# Side-chain swaps in a minibinder against an acyl-CoA thioesterase

The target is an acyl-CoA thioesterase from the Bacteroidota/Chlorobiota group.

Target sequence: MAETVSHRCSLRVRYADTDQMQFVYNGKYLEYFEVGRTELIRACGMSYAEFEDDGTYLPLIEAHCNYHIPARYDDMLTIVSELREMPRATMRIDYEVIREEPFARIASGYTIHAFLDKHTGRPKRPPRRFLEVMGFLQEK

Starting binder sequence: MTIQEVYEEFLDIAANSPGEGWKIFELDDPSTKIKYILATYEKDGDKISIKFKFFYNKEAAEEELQ

Predicted starting complex, target first:
Amino acid sequence: MAETVSHRCSLRVRYADTDQMQFVYNGKYLEYFEVGRTELIRACGMSYAEFEDDGTYLPLIEAHCNYHIPARYDDMLTIVSELREMPRATMRIDYEVIREEPFARIASGYTIHAFLDKHTGRPKRPPRRFLEVMGFLQEK
Amino acid sequence: MTIQEVYEEFLDIAANSPGEGWKIFELDDPSTKIKYILATYEKDGDKISIKFKFFYNKEAAEEELQ
Repeated sequence: MAETVSHRCSLRVRYADTDQMQFVYNGKYLEYFEVGRTELIRACGMSYAEFEDDGTYLPLIEAHCNYHIPARYDDMLTIVSELREMPRATMRIDYEVIREEPFARIASGYTIHAFLDKHTGRPKRPPRRFLEVMGFLQEK
Repeated sequence: MTIQEVYEEFLDIAANSPGEGWKIFELDDPSTKIKYILATYEKDGDKISIKFKFFYNKEAAEEELQ
């Protein structure tokens, strides 16, 4: 199986995402990362709701964003999200936000998430089912 | 402050400041139990790099600076 789990999703920039000059607010790119991350996990077969039902929270503990070329109102963006290694204590997802036509690299970066027990708030290891769904462990 | 307000405020700081810098923000955001964000920026030519680290207590955020 592939070493990297990857997903592409698309969104169109809305007026609400942009300033008076129609450039996307820089803070919105972290929200675009979230869309990509959520859709990556869902595409593999698990949602955040399923995490919570399974007793695990997945809080953000670090975010890094590099800004290359600003996106504008009505741009169609592709968010490429990659989980490049099996999570252990934390999960790191890398992102590229691109405009395909005409091509531009808009933003890039990563997020790092912890796995927390929902009821105690203490760190825990990733659930086995999550690792299986994401393709890092063989199904039993 | 909410997480989104922190992002917007710190990005303004970074845009209007030279070199590199940081700030610790205290959150009052019902969407999260996190209380503090350590935000850093670093400029390298035309490239701007922004990093946010999230903490439950202020001492942890301050220790990260060292």

Every structure and outcome described here is a computed prediction, not a laboratory measurement.

## Binder strand 3 and the start of helix 1

K47L, in strand 3 of the binder, is predicted to be helpful relative to the starting design. The lysine lies against target H68, whereas the leucine settles against target N66. A compact, uncharged side chain may fit this end of the target strand better than a long, flexible cation. The swap is carried forward.

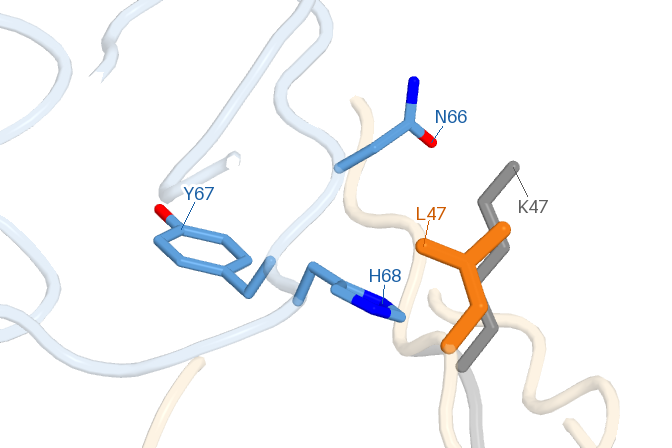
K47L beside target N66, Y67 and H68, with the old side chain in gray, the new one in orange and target residues in blue. The close-ups each come from a single predicted structure, whose polar contacts are dashed; the discussion ignores those that don't recur across predictions.

In helix 1, Q4V is predicted to be harmless, leaving the variant level with the best design so far. The glutamine only grazes target G27 and E31, and the valine makes no lasting contact, so there seems to be little to lose in this setting. Q4 stays.

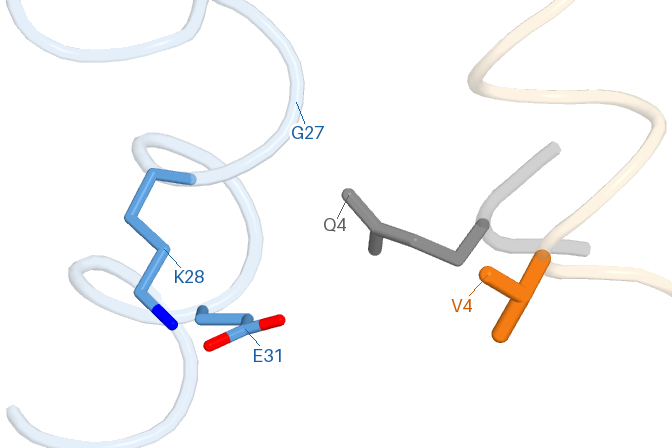
Q4V with target G27, K28 and E31.

The strand 3 swap I50W is predicted to be very harmful. Binder I50 forms a backbone hydrogen bond with target C65 and rests against the ring of target Y67. With tryptophan, the binder cannot be placed with confidence, so its new contacts are unknown. The large indole plausibly has no room where the two backbones pair, and I50 is kept.

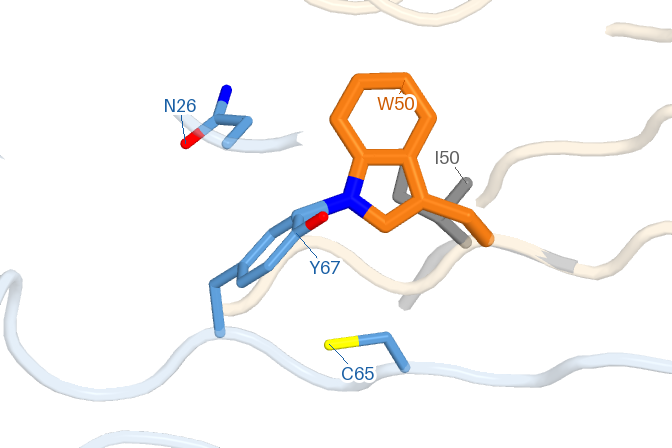
I50W with target N26, C65 and Y67.

Two residues along, F52V is predicted to be harmful. The phenylalanine meets L30 in a target helix while its backbone pairs with target A63. No reliable arrangement of the complex emerges with valine. One possible reason is that valine, although well suited to a strand, is too short to make the same nonpolar contact with L30. The binder retains F52.

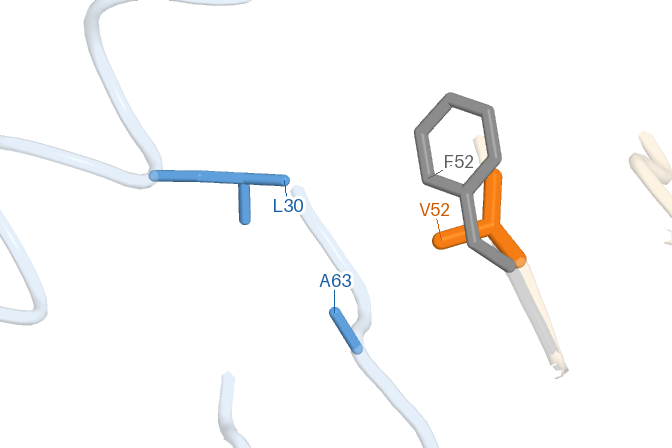
F52V near target L30 and A63.

I48L, also in strand 3, is predicted to be helpful. Both residues form a backbone hydrogen bond with target Y67, but leucine adds side-chain packing against that tyrosine. Because the two are isomers, the gain probably comes from shape: branching one carbon farther out may bring the methyl groups to the ring. The best design so far now carries K47L+I48L.

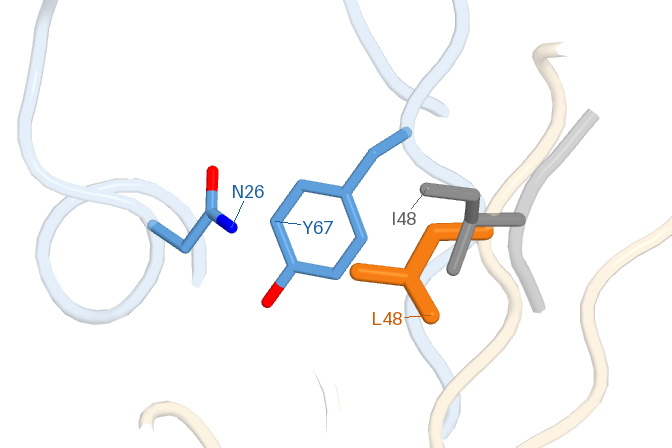
I48L alongside target N26 and Y67.

S49Q is predicted to be strongly harmful. This strand 3 serine hydrogen-bonds to target H64 and N66, whereas glutamine merely brushes H64, C65 and N66. Binder L47 also loses its contact with target N66. The short hydroxyl appears to sit at the distance these partners require, which a longer amide would overshoot. The swap is dropped.

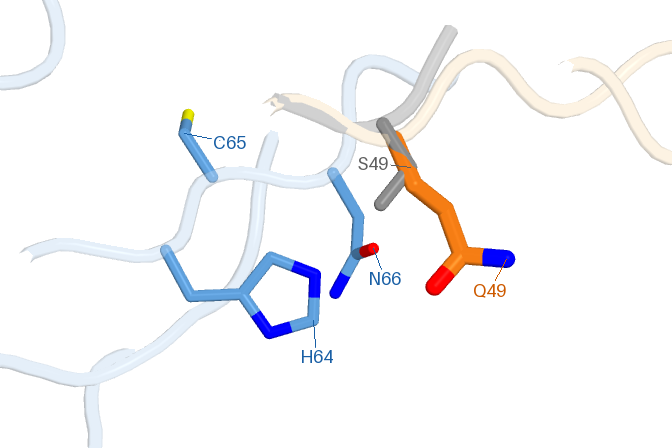
S49Q opposite target H64, C65 and N66.

Back at binder position 47, L47Q is predicted to be harmless but brings no gain. In the best design so far, the leucine touches both target N66 and H68, and glutamine replaces that packing with a hydrogen bond to H68. The two kinds of interaction seem to be worth about the same, suggesting that this position need not be hydrophobic. L47 remains.

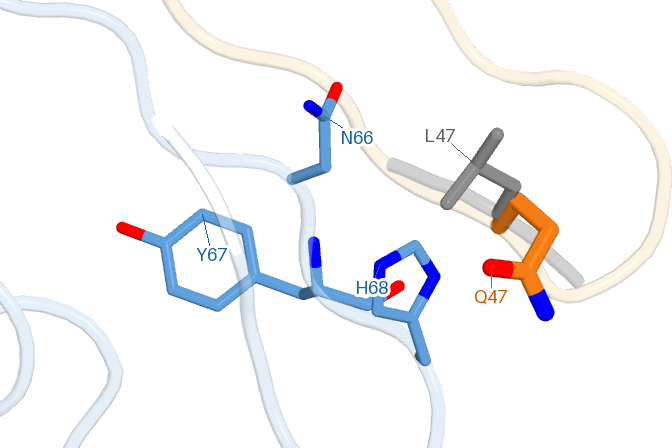
L47Q with target N66, Y67 and H68.

## The aromatic positions of strand 3

The prediction for F54V is neutral. Binder F54 lies against target L60 and I61 and forms a backbone hydrogen bond with I61. Valine preserves both interactions with I61 but gives up L60, and binder F52 loses its contact with target L30. These losses carry no evident cost, so pairing with I61 may be what matters most here. They also suggest that the L30 contact alone does not explain the result for F52V. F54 is left in place.

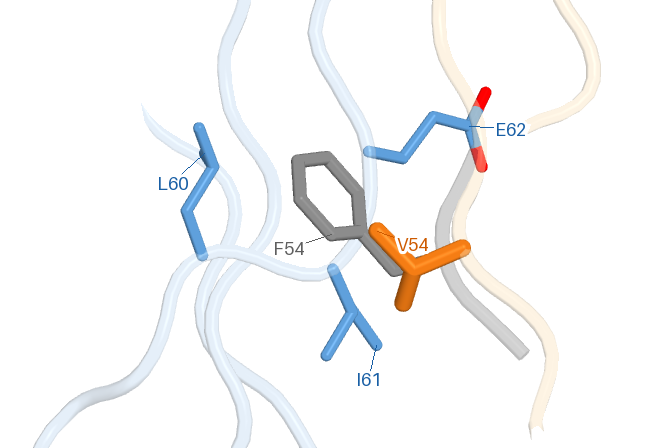
F54V beside target L60, I61 and E62.

F52Y is predicted to be harmless. Tyrosine reproduces the phenylalanine's contact with target L30 and its backbone hydrogen bond to target A63, while binder F54 picks up a contact with target E62. Set beside the valine variant, this suggests that position 52 prefers a large or aromatic side chain and is indifferent to the added hydroxyl. With no improvement, the swap is not adopted.

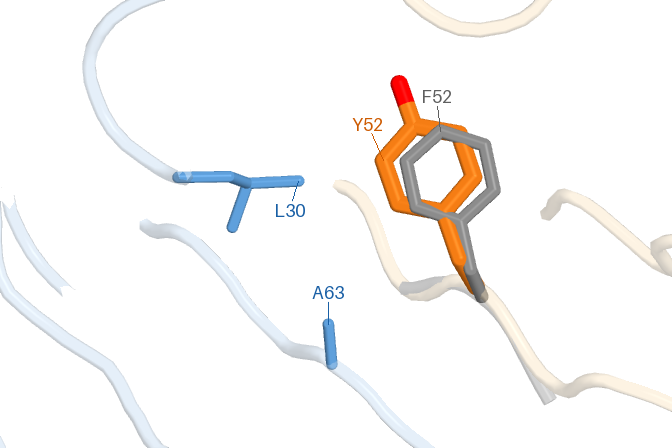
F52Y with target L30 and A63.

## The polar face of strand 3 and the preceding loop

Reversing a charge in the binder loop with D46K is predicted to make little difference. Aspartate and lysine each make only glancing contact with target Y67, so the side chain probably lies too far out for its charge to matter. The best design so far keeps D46.

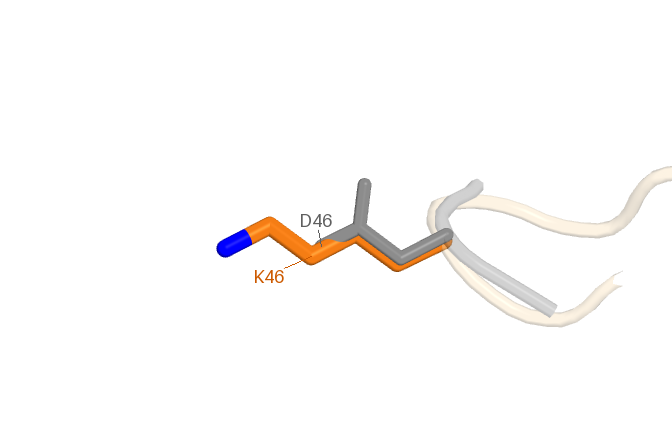
D46K, with no target residue near enough to be drawn.

In the middle of strand 3, K51T is predicted to be helpful. The lysine lies along target E62 and H64. Threonine maintains the contact with E62 and forms a hydrogen bond to H64, while binder S49 gives up its own bond to that histidine. Threonine's branched side chain favors an extended backbone, so it may steady the strand as well as placing a hydroxyl near H64. K51T joins K47L+I48L in the best design so far.

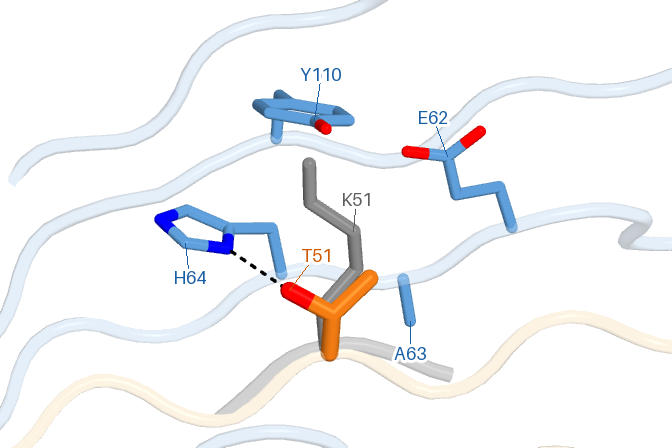
K51T with target E62, A63, H64 and Y110.

The S49Y swap is predicted to be severely harmful. The serine now hydrogen-bonds to target N66 alone, and the tyrosine variant yields no dependable placement on the target. Tyrosine also has a hydroxyl, but carries it at the far end of a rigid ring, presumably too far out to take over the serine's role. S49 is retained.

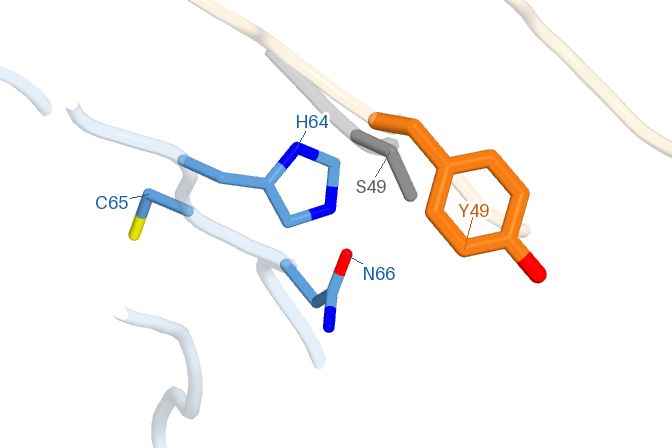
S49Y near target H64, C65 and N66.

D46E, which lengthens the loop side chain without altering its charge, is predicted to be harmless. Glutamate, like aspartate, scarcely reaches target Y67. Together with the lysine variant, this points to a position that contributes little to the interface. The swap is not carried forward.

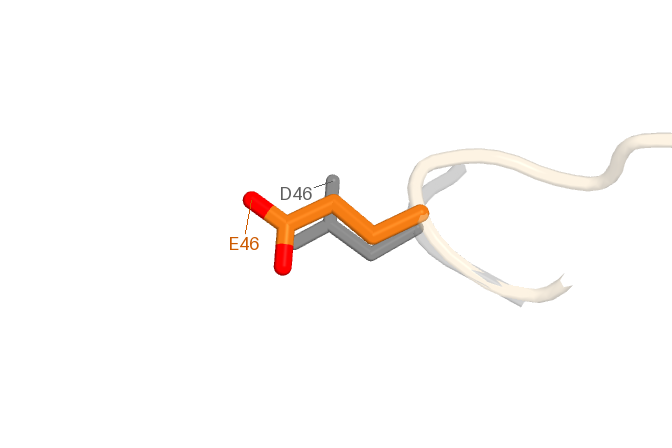
D46E, without any target residue close enough to appear.

For K53Q in strand 3, the predicted effect is neutral. Lysine and glutamine both rest against target E62. A positive charge beside a glutamate might look valuable, but an uncharged side chain of similar reach apparently serves equally well. K53 stays in the design.

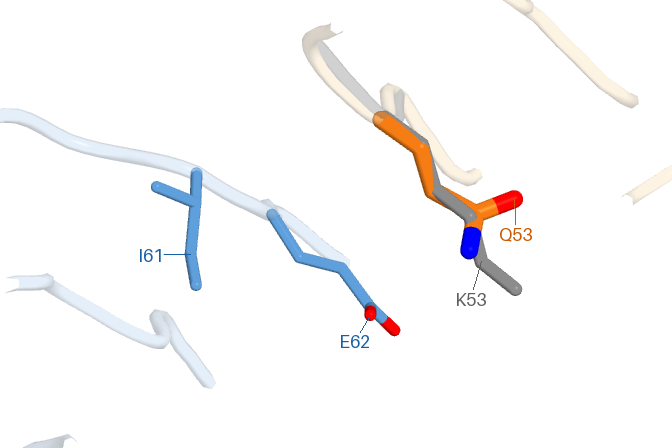
K53Q beside target I61 and E62.

## Helix 1, the middle of strand 3 and a flanking loop

L11Y, in helix 1, is predicted to be very helpful. The tyrosine contacts the same target residues as the leucine, N26 and Y67, and the new interactions appear elsewhere on the helix. Binder Q4 now rests on target G27 and hydrogen-bonds to its backbone, and binder E8 meets target Y25. The larger ring may fill the space by N26 and Y67 more fully and seat the helix so that its other residues can engage. The swap is added to the best design so far.

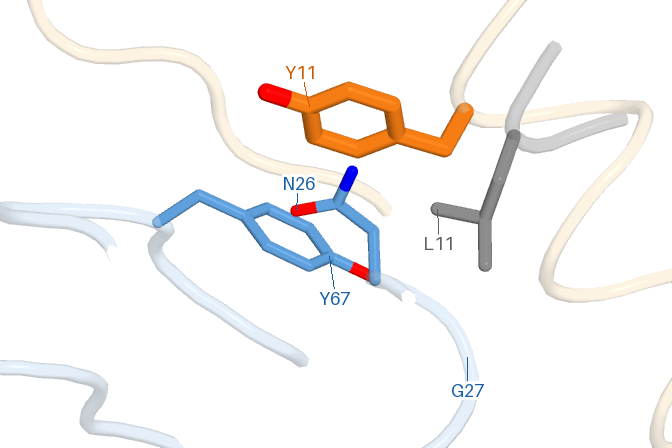
L11Y with target N26, G27 and Y67.

Removing a methyl group with T51S is predicted to be harmful. Serine keeps the hydrogen bond to target H64 but loses the threonine's packing against target E62. The hydroxyl alone therefore seems insufficient at this strand position. The methyl contact, threonine's greater preference for strands, or both could account for the difference. T51 is kept.

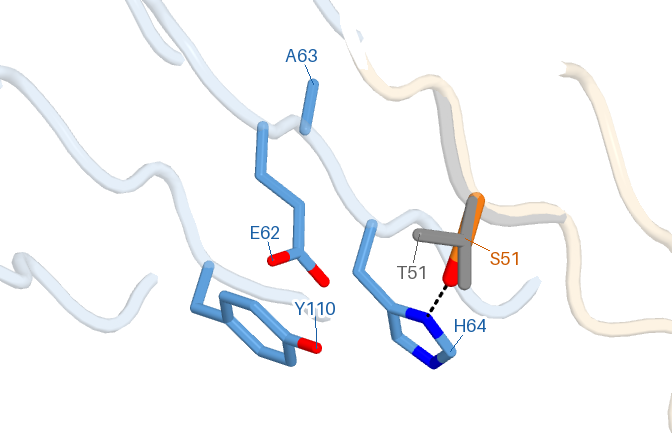
T51S with target E62, A63, H64 and Y110.

S49W is predicted to be highly harmful. Tryptophan lies across target H64 and N66, but the serine's hydrogen bond to N66 disappears, and binder L47 loses contact with target N66 and H68. The added bulk may lift the neighboring stretch of strand away from the target. All three larger residues tried here fare much worse than serine, consistent with a need for a small hydrogen-bonding side chain. S49 again stays.

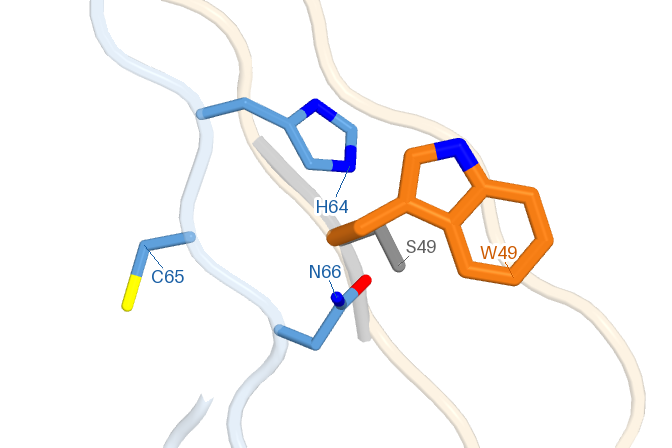
S49W opposite target H64, C65 and N66.

I34F, in a binder loop, is predicted to be helpful. The isoleucine has no persistent contact with the target, whereas phenylalanine reaches target P59 and I61. Binder F54 loses a contact with target E62, but covering this nonpolar patch with a ring appears to outweigh the loss. The swap is kept.

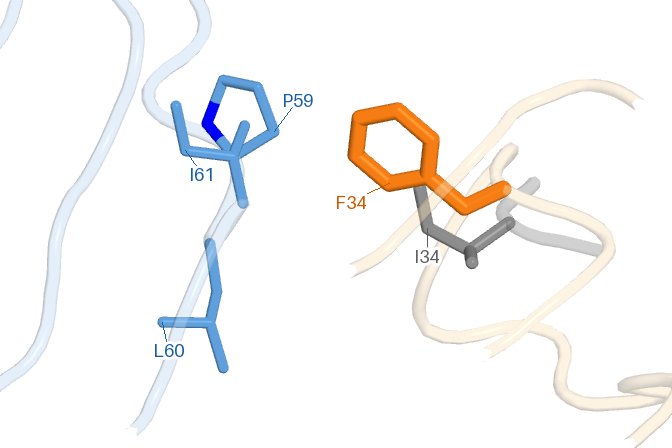
I34F beside target P59, L60 and I61.

## The whole interface

The best design overall carries L11Y+I34F+K47L+I48L+K51T. It is predicted to be far better than the starting design, and its interface is modelled with confidence.

Final binder sequence: MTIQEVYEEFYDIAANSPGEGWKIFELDDPSTKFKYILATYEKDGDLLSITFKFFYNKEAAEEELQ

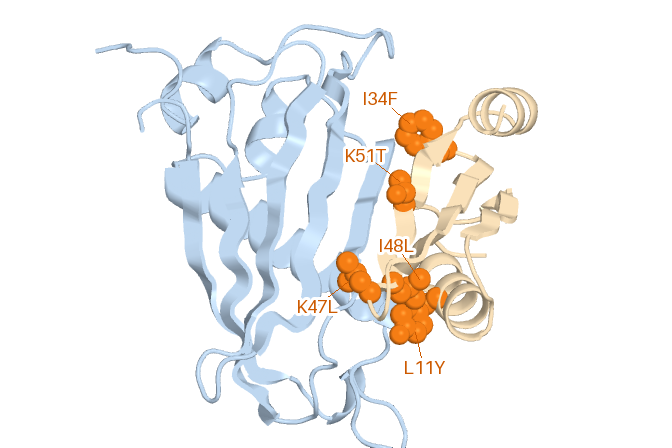
The whole final complex, with the target in pale blue, the binder in pale orange and the side chains that differ from the start as orange spheres.

The predictions favor a binder that pairs a strand with target residues 61 to 67. Binder L48, I50, F52 and F54 form backbone hydrogen bonds with target Y67, C65, A63 and I61, respectively, and their side chains supply nonpolar contacts. Leucine is preferred over isoleucine at 48, isoleucine over the much bulkier tryptophan at 50, and phenylalanine or tyrosine over valine at 52. Position 54 accepts either phenylalanine or valine.

On the other face of that strand, the predictions favor short hydroxyl side chains: serine at 49 for target N66, and threonine at 51 for target H64 and E62. Leucine does better than lysine at binder position 47, and glutamine matches leucine. Charge appears to matter little at binder positions 46 and 53.

Outside the strand, aromatic rings are favored at two binder positions. Tyrosine at 11 sits against target N26 and Y67, with binder Q4, Y7 and E8 engaging the surface from target Y25 to L30, and phenylalanine at 34 covers target P59 and I61. Position 4 tolerates valine before Y11 is present, but that swap is untested once Q4 has its hydrogen bond. The changes the predictions most strongly disfavor are larger side chains at binder positions 49 and 50, followed by trimming F52 to valine or T51 to serine.